Substitutions in a nanobody designed against NifW

The target is NifW, the nitrogenase-stabilizing/protective protein, from Gammaproteobacteria.

Target sequence: MEQALDYFEIGYESKFINEHRSQIVKRFNGNLILAKPDDWFAARRTLKNAYCKVQRSQFTKETRQACRGCTTCQRC

Starting nanobody, numbered sequentially along the chain: QVQLQESGGGLVQAGGSLRLSCAASGRTFSDYSMGWFRQAPGKEREFVAAISMSDGSTYDADSVKGRFAISRDNAKNTVYLQMNSLKPEDTAVYYCAASELLILMKRYGLADYWGQGTQVTVSS

Modelled complex:
């Protein structure tokens, strides 16, 4: 997974990858099957969209209130 | 950490056969695929064959279709490449590879883990 993200120039955090690996792999494989990308840009878009969707699902769960209007989430 | 160990390479006469083995050790990837690539001198690495470790589906490059067969032994976490009707143009270093993303391995030659390579030399 990480080598593919590097090849397609998609930014990622290793901790996030390790915590959500199964979910990310499943979404990558599913989106690649559906989109059937035929060039580097189409493949990059497919993978980036899948990765961002996993990220966004985690932010929706935890960060809406905690980071709003504060400099550290631990005190919100 | 996954480690891949190739074996079974060597020198063989044209028309002969070899069987390559690749054993995976370390953590188990129930959803990953294993496959073989080769690189001849002065050429780019090319996909040869892959197998899904979850359902056993196989994929072959057109250049080896009908001559090479990939198989698996999930109990040993091992894949095999049976190479028949070998030709001098099959001479290359053969690399075992493993990936969670079979489509990217097959289409783009991307894998997360690679073996050290084993030399196959086919003499005329």
């Amino acid at each position: 997974m990480e080598q593919a993200l590097d090849y397609f120039e998609i930014g990622y955090e290793s901790k996030f990858i390790n915590e959500h690996r199964s979910q990310i792999v499943k979404r990558f494989n599913g989106n690649l099957i559906l989109a059937k990308p035929d060039d580097w840009f189409a493949a990059r878009r497919t993978l980036k969209n899948a990765y961002c969707k996993v990220q966004r699902s985690q932010f929706t769960k935890e960060t809406r209130q905690a980071c709003r209007g504060c400099t550290t989430c631990q005190r919100c | 950490q996954v480690q891949l160990q190739e074996s079974g390479g060597g020198l063989v006469q044209a028309g002969g056969s070899l069987r390559l083995s690749c054993a995976a050790s370390g953590r188990t990837f129930s959803d990953y695929s294993m496959g073989w690539f080769r690189q001849a001198p002065g050429k780019e690495r090319e996909f040869v064959a892959a197998i899904s470790m979850s359902d056993g589906s196989t994929y072959d490059a057109d250049s080896v279709k009908g001559r090479f067969a990939i198989s698996r032994d999930n109990a040993k976490n091992t894949v095999y490449l049976q190479m028949n009707s070998l030709k001098p143009e099959d001479t290359a270093v053969y690399y075992c590879a493993a990936s969670e993303l079979l489509i990217l391995m097959k289409r783009y030659g991307l894998a997360d883990y690679w073996g050290q390579g084993t030399q196959v030399t086919v003499s005329s």

Every structure and outcome here is a computer prediction based on a model's assessment of the interface, and none has been measured.

We begin with Y108F, in the nanobody's CDR3, and the modelled interface improves. Tyr108 lies against the target's Phe8 and Ala43 and makes a hydrogen bond to the backbone of Asp39. Phenylalanine gives up that bond, keeps both nonpolar neighbours and rests against Asp39 instead. Over in CDR1, the binder's Phe29 also comes into contact with the target's Arg21. A plausible reading is that this largely nonpolar spot suits a plain ring better than one whose hydroxyl must shed water to fit. This design becomes the incumbent, the one to beat.

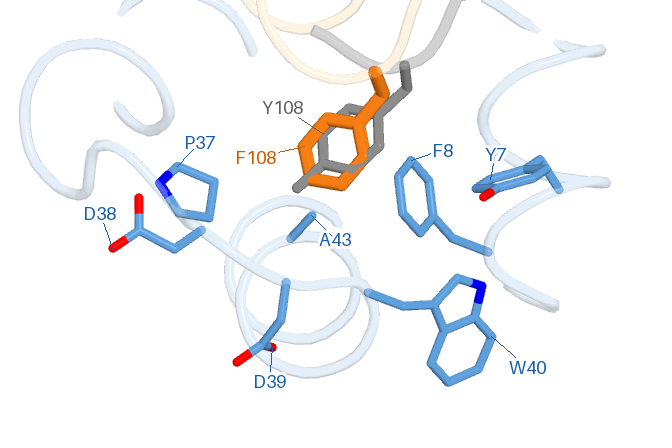
Y108F beside the target's Phe8, Asp39 and Ala43, with the old side chain in gray, the new one in orange and target residues in blue. In every panel, a dashed line is a polar contact in that particular model; the text counts only contacts that most of the models share.

The next design carries A111I, also in CDR3, and by the model it is less likely to bind. Alanine only grazes the target's Gln3, and the larger isoleucine does no more. Elsewhere, the binder's Asp31 gains a hydrogen bond to the target's Ser22 and its Arg107 settles against Asp38, while its Phe29 leaves Arg21. These shifts do not clearly explain the decline. We keep alanine.

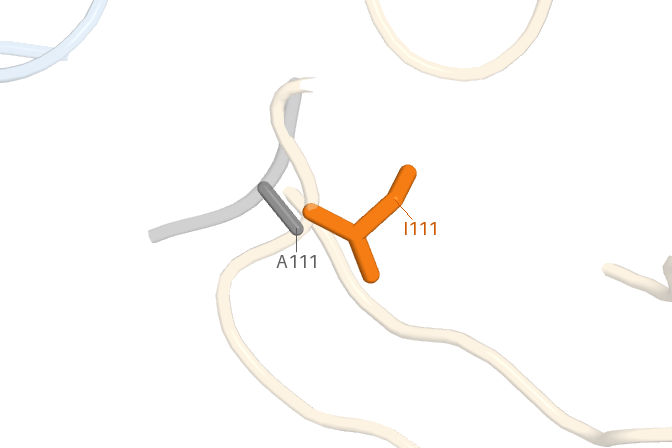
A111I, with no target residue near enough to be drawn.

With F29A, in CDR1, the modelled interface is essentially unchanged. The phenylalanine ring lies along the target's Arg21, whereas alanine makes no lasting contact. Aromatic rings often pair well with arginine, but this pairing seems to contribute little. The incumbent stays.

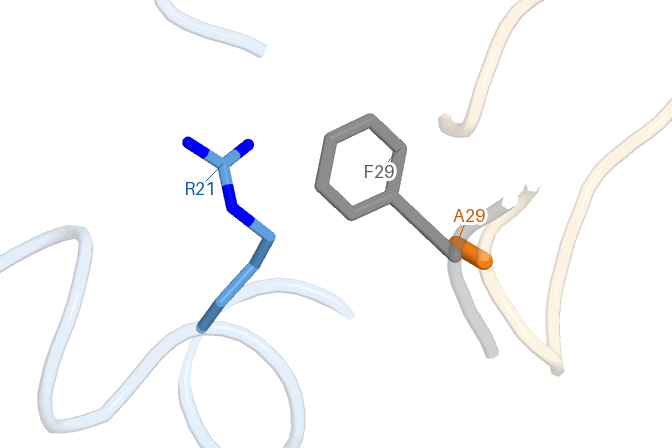
F29A and the target's Arg21.

One position along, S30P leaves the design about as likely to bind, by the model. Serine just brushes the target's Ser22, and proline has no consistent partner. Proline also restricts the backbone, so the result suggests that this part of CDR1 is tolerant. The substitution is not carried forward.

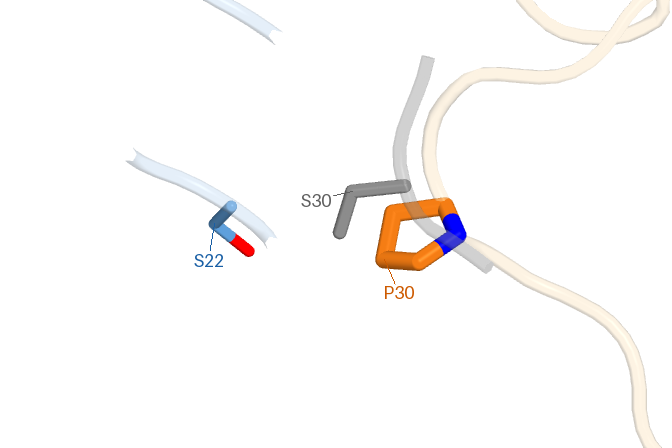
S30P and the target's Ser22.

Now take I103P, L104R and F108Y together, all in CDR3. The modelled interface deteriorates sharply. In the incumbent, Ile103 covers the target's Leu32 and Ile33, Leu104 sits against Phe8 and Leu32, and Phe108 meets Phe8, Asp39 and Ala43. The variant cannot be placed on the target reliably, so we have no new contacts to read. Proline might distort the loop, and arginine brings a charge to a greasy surface, but we cannot divide the blame among the three. All are dropped.

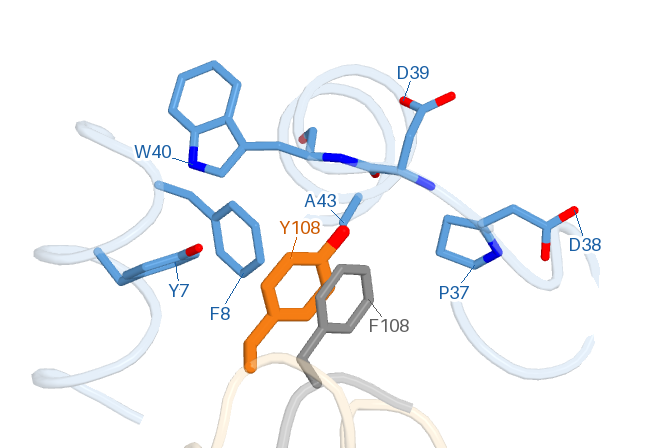
F108Y, one of this design's substitutions, with the target's Phe8, Asp39 and Ala43.

R107L, again in CDR3, makes no real difference to the modelled interface. Arginine skims the target's loop at Lys36, Pro37 and Asp38, and leucine only skims Pro37. Despite the aspartate nearby, the positive charge appears dispensable here. The incumbent keeps its arginine.

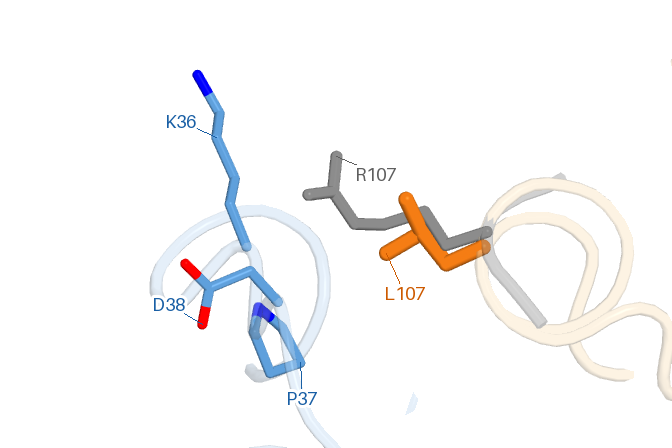
R107L near the target's Lys36, Pro37 and Asp38.

A design combining F29H, L104W and D112N is far less likely to bind, by the model. Beforehand, the binder's Phe29 touches Arg21, its Leu104 touches Phe8 and Leu32, and its Asp112, in CDR3, forms hydrogen bonds with the target's Met1 and Gln3. Afterwards, the model finds no convincing arrangement of the two proteins. Since position 29 tolerates alanine, suspicion falls more on the bulky tryptophan or the lost aspartate charge, though neither is tested alone. We return to the incumbent.

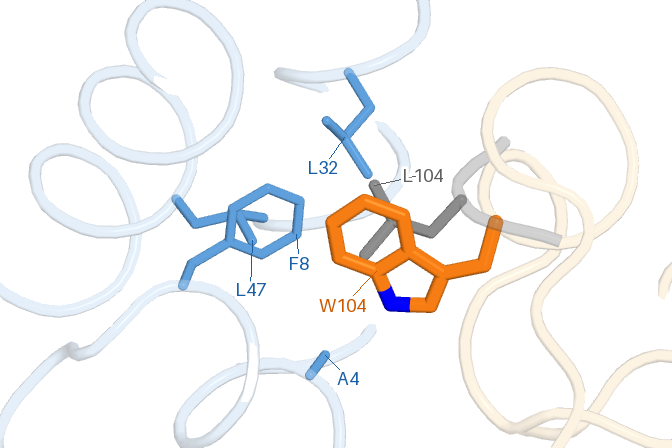
L104W, from this combination, among the target's Ala4, Phe8, Leu32 and Leu47.

When L104N, R107K and F108Y arrive together, the modelled interface deteriorates. Asparagine at 104 loses leucine's hold on the target's Phe8 and Leu32. Lys107 makes a hydrogen bond to the backbone of Asp38, and Tyr108 bonds to the backbone of Asp39, lying against Tyr7 and Phe8 but no longer Ala43. Nearby, the binder's Leu101 reaches Val25 and its Leu102 meets Asn29, with a backbone hydrogen bond, while its Ile103 leaves Ile33. The new contacts apparently fail to make up for the lost nonpolar ones, although the substitutions cannot be judged separately. None is kept.

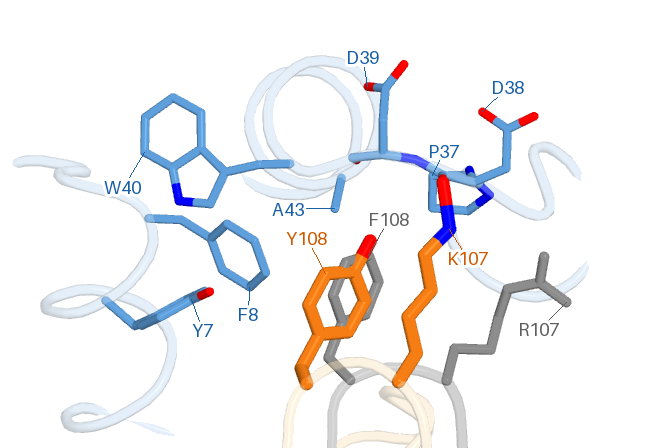
F108Y and R107K alongside the target's Tyr7, Phe8, Asp38 and Asp39.

Back in CDR1 we have F29E, and the modelled interface holds steady. You might expect glutamate to form a salt bridge with the target's Arg21, but it loses the ring's contact and establishes none of its own. Like the alanine result, this suggests that position 29 matters little. Phenylalanine remains.

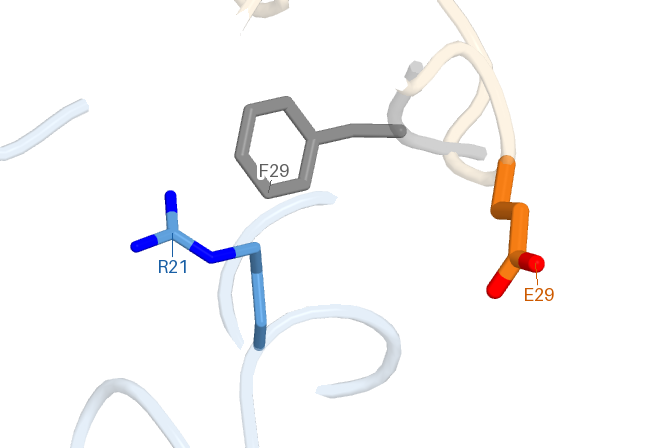
F29E with the target's Arg21.

Next comes I103Y, in CDR3, and by the model the design is much more likely to bind. Isoleucine touches the target's Leu32 and Ile33. Tyrosine keeps Leu32, lets go of Ile33 and extends to the neighbouring loop, where it lies against Lys36 and Pro37 and makes hydrogen bonds to the backbone of both. The binder's Arg107 also closes on Asp38 and bonds to its backbone. Tyrosine probably fits because it offers a ring for the nonpolar surface and a hydroxyl for the exposed backbone beyond. This is our new incumbent.

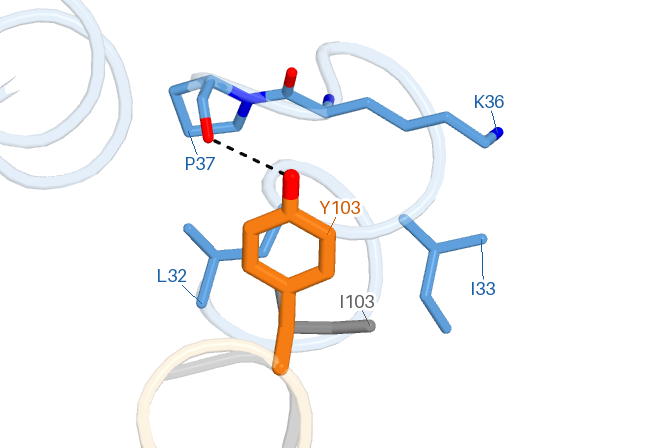
I103Y with the target's Leu32, Ile33, Lys36 and Pro37.

With E100M, R107K and F108H, all in CDR3, the modelled interface deteriorates severely. Glu100 has a salt bridge to the target's Arg21 and a hydrogen bond to the backbone of Met1. Methionine loses both, though it keeps the contact with Val25 and the backbone bond to Asn29, and removes a negative charge from near Glu2. Lys107 still touches Asp38 but lacks arginine's hydrogen bond. His108 retains only Phe8, where phenylalanine also reaches Pro37, Asp38, Asp39 and Ala43. The lost salt bridge and the smaller, more polar ring are both plausible causes, and the incumbent stands.

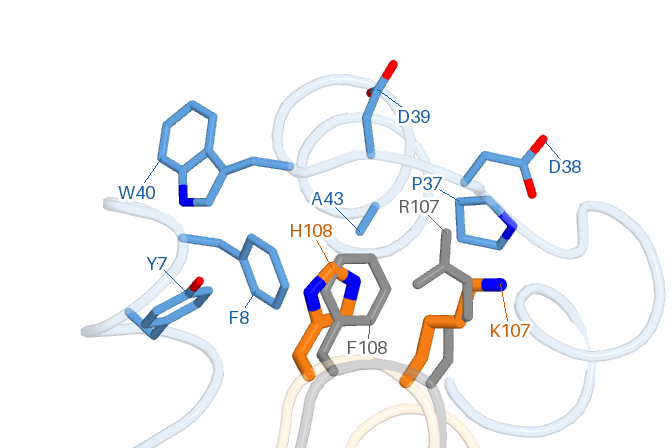
F108H and R107K beside the target's Phe8, Pro37, Asp38, Asp39 and Ala43.

Y103L, on its own, makes the design far less likely to bind, by the model. Leucine falls back to the target's Leu32 and Ile33, much like the original isoleucine. The contacts and hydrogen bonds with Lys36 and Pro37 disappear, as does the binder's grip on Asp38 through Arg107. Being hydrophobic is evidently not enough here, and reaching the target's loop seems to be what counts. Tyrosine stays.

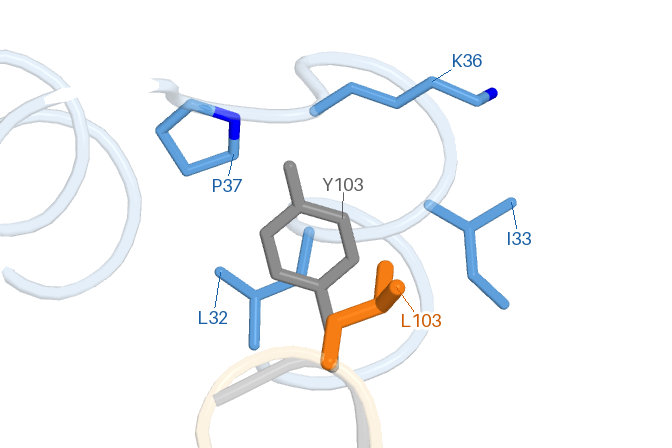
Y103L with the target's Leu32, Ile33, Lys36 and Pro37.

Now consider F108Y by itself, under which the modelled interface deteriorates. Tyrosine keeps the target's Phe8 and Ala43 and recovers its hydrogen bond to the backbone of Asp39, but loses phenylalanine's close fit along Pro37, Asp38 and Asp39. So the preference we saw at the outset holds with Tyr103 present, and we keep Phe108. An extra hydrogen bond need not pay for the packing it displaces.

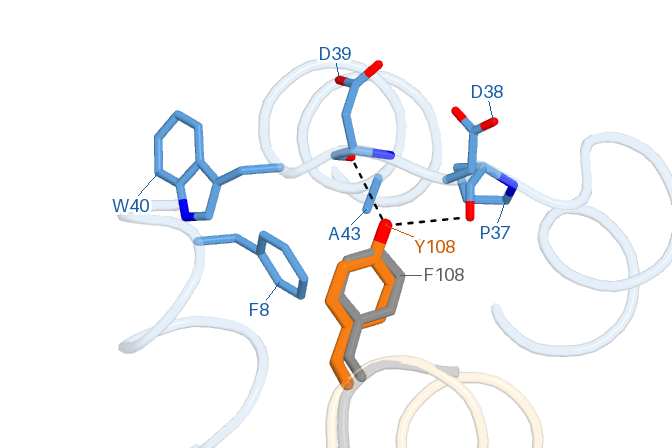
F108Y next to the target's Phe8, Pro37, Asp38, Asp39 and Ala43.

The design with D112I is less likely to bind, according to the model. Aspartate makes a hydrogen bond to the backbone of the target's Met1, while isoleucine simply leans against Gln3. The start of the target's chain seems to prefer a polar partner, which a hydrocarbon side chain cannot provide. Aspartate is retained.

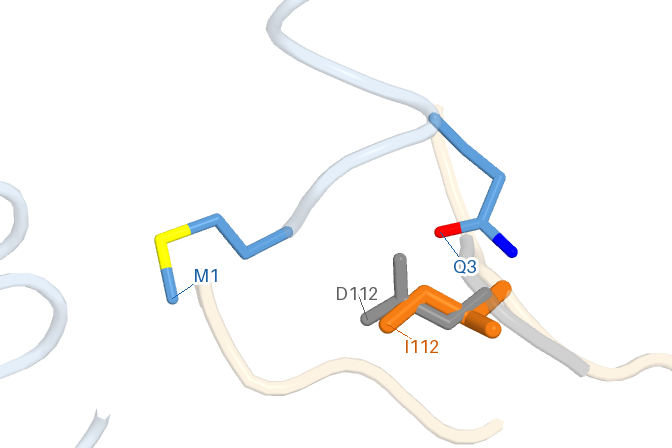
D112I near the target's Met1 and Gln3.

Put S30A, Y103T and L104F together, and the modelled interface deteriorates greatly. Position 30 stays clear of the target either way. Thr103 hardly reaches the target's Leu32 and loses Lys36 and Pro37 altogether. Phe104 actually widens its footprint, adding Ala4, Ala43 and Leu47 to Phe8 and Leu32. Given the leucine result at 103, losing tyrosine could well account for the drop, which leaves the merit of Phe104 unresolved. The incumbent is unchanged.

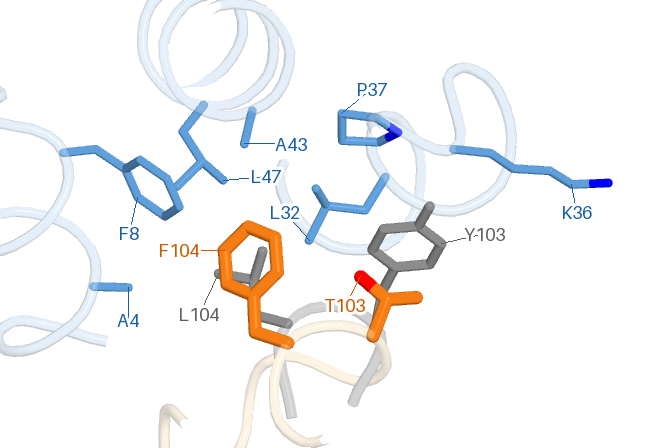
L104F and Y103T among the target's Phe8, Leu32, Lys36, Pro37, Ala43 and Leu47.

Then we have D55G in CDR2, with M105L and K106R in CDR3, and by the model this design is more likely to bind. None of these positions holds a persistent contact with the target, before or after, and the binder's Arg107 even lets go of Asp38. The contacts do not explain the gain. An effect on loop shape or overall charge is possible, but no single substitution can take the credit. All three are carried forward.

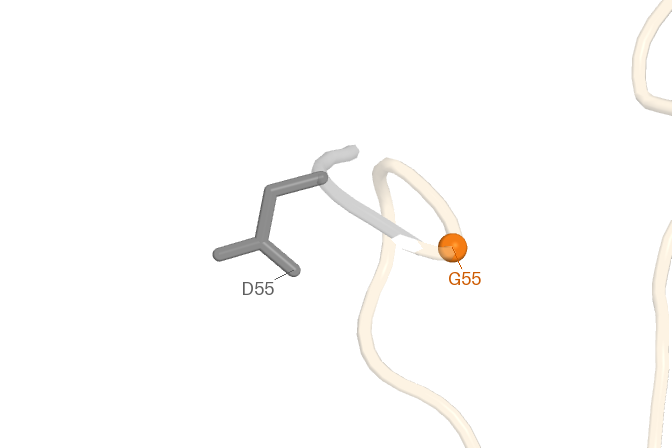
D55G, with the old binder laid onto the new pose and no target residue close enough to appear.

That design is the best overall. It carries D55G, I103Y, M105L, K106R and Y108F, its interface is predicted with confidence, and by the model it is far more likely to bind than the starting nanobody.

Final sequence: QVQLQESGGGLVQAGGSLRLSCAASGRTFSDYSMGWFRQAPGKEREFVAAISMSGGSTYDADSVKGRFAISRDNAKNTVYLQMNSLKPEDTAVYYCAASELLYLLRRFGLADYWGQGTQVTVSS

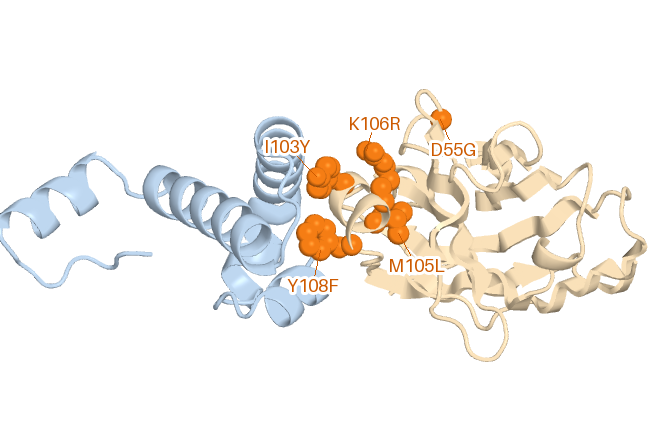
The whole final complex, with the target in pale blue, the binder in pale orange and side chains that differ from the start as orange spheres.

So what does NifW want from a binder? The predictions favor a CDR3 that covers the nonpolar helical surface around the target's Phe8 and Leu32 and reaches the loop from Lys36 to Asp39. The clearest preferences are tyrosine at binder position 103, long enough to bond to that loop's backbone, and phenylalanine at 108, against Phe8 and Ala43. Leucine at 104 bridges Phe8 and Leu32, and every design replacing it fares worse, though always with other substitutions present. The binder's Leu101, on Phe28, and Leu110, on Tyr7 and Phe8, complete the hydrophobic face but are never varied.

At the polar edge, the predictions favor Asp112 facing the target's Met1 and, less certainly, Glu100 paired with Arg21. Binder positions 29, 30 and 107 look forgiving. They argue against aliphatic residues at 103, a hydroxyl on the ring at 108, isoleucine at 111 or 112 and, more tentatively, polar, charged or very bulky residues at 104.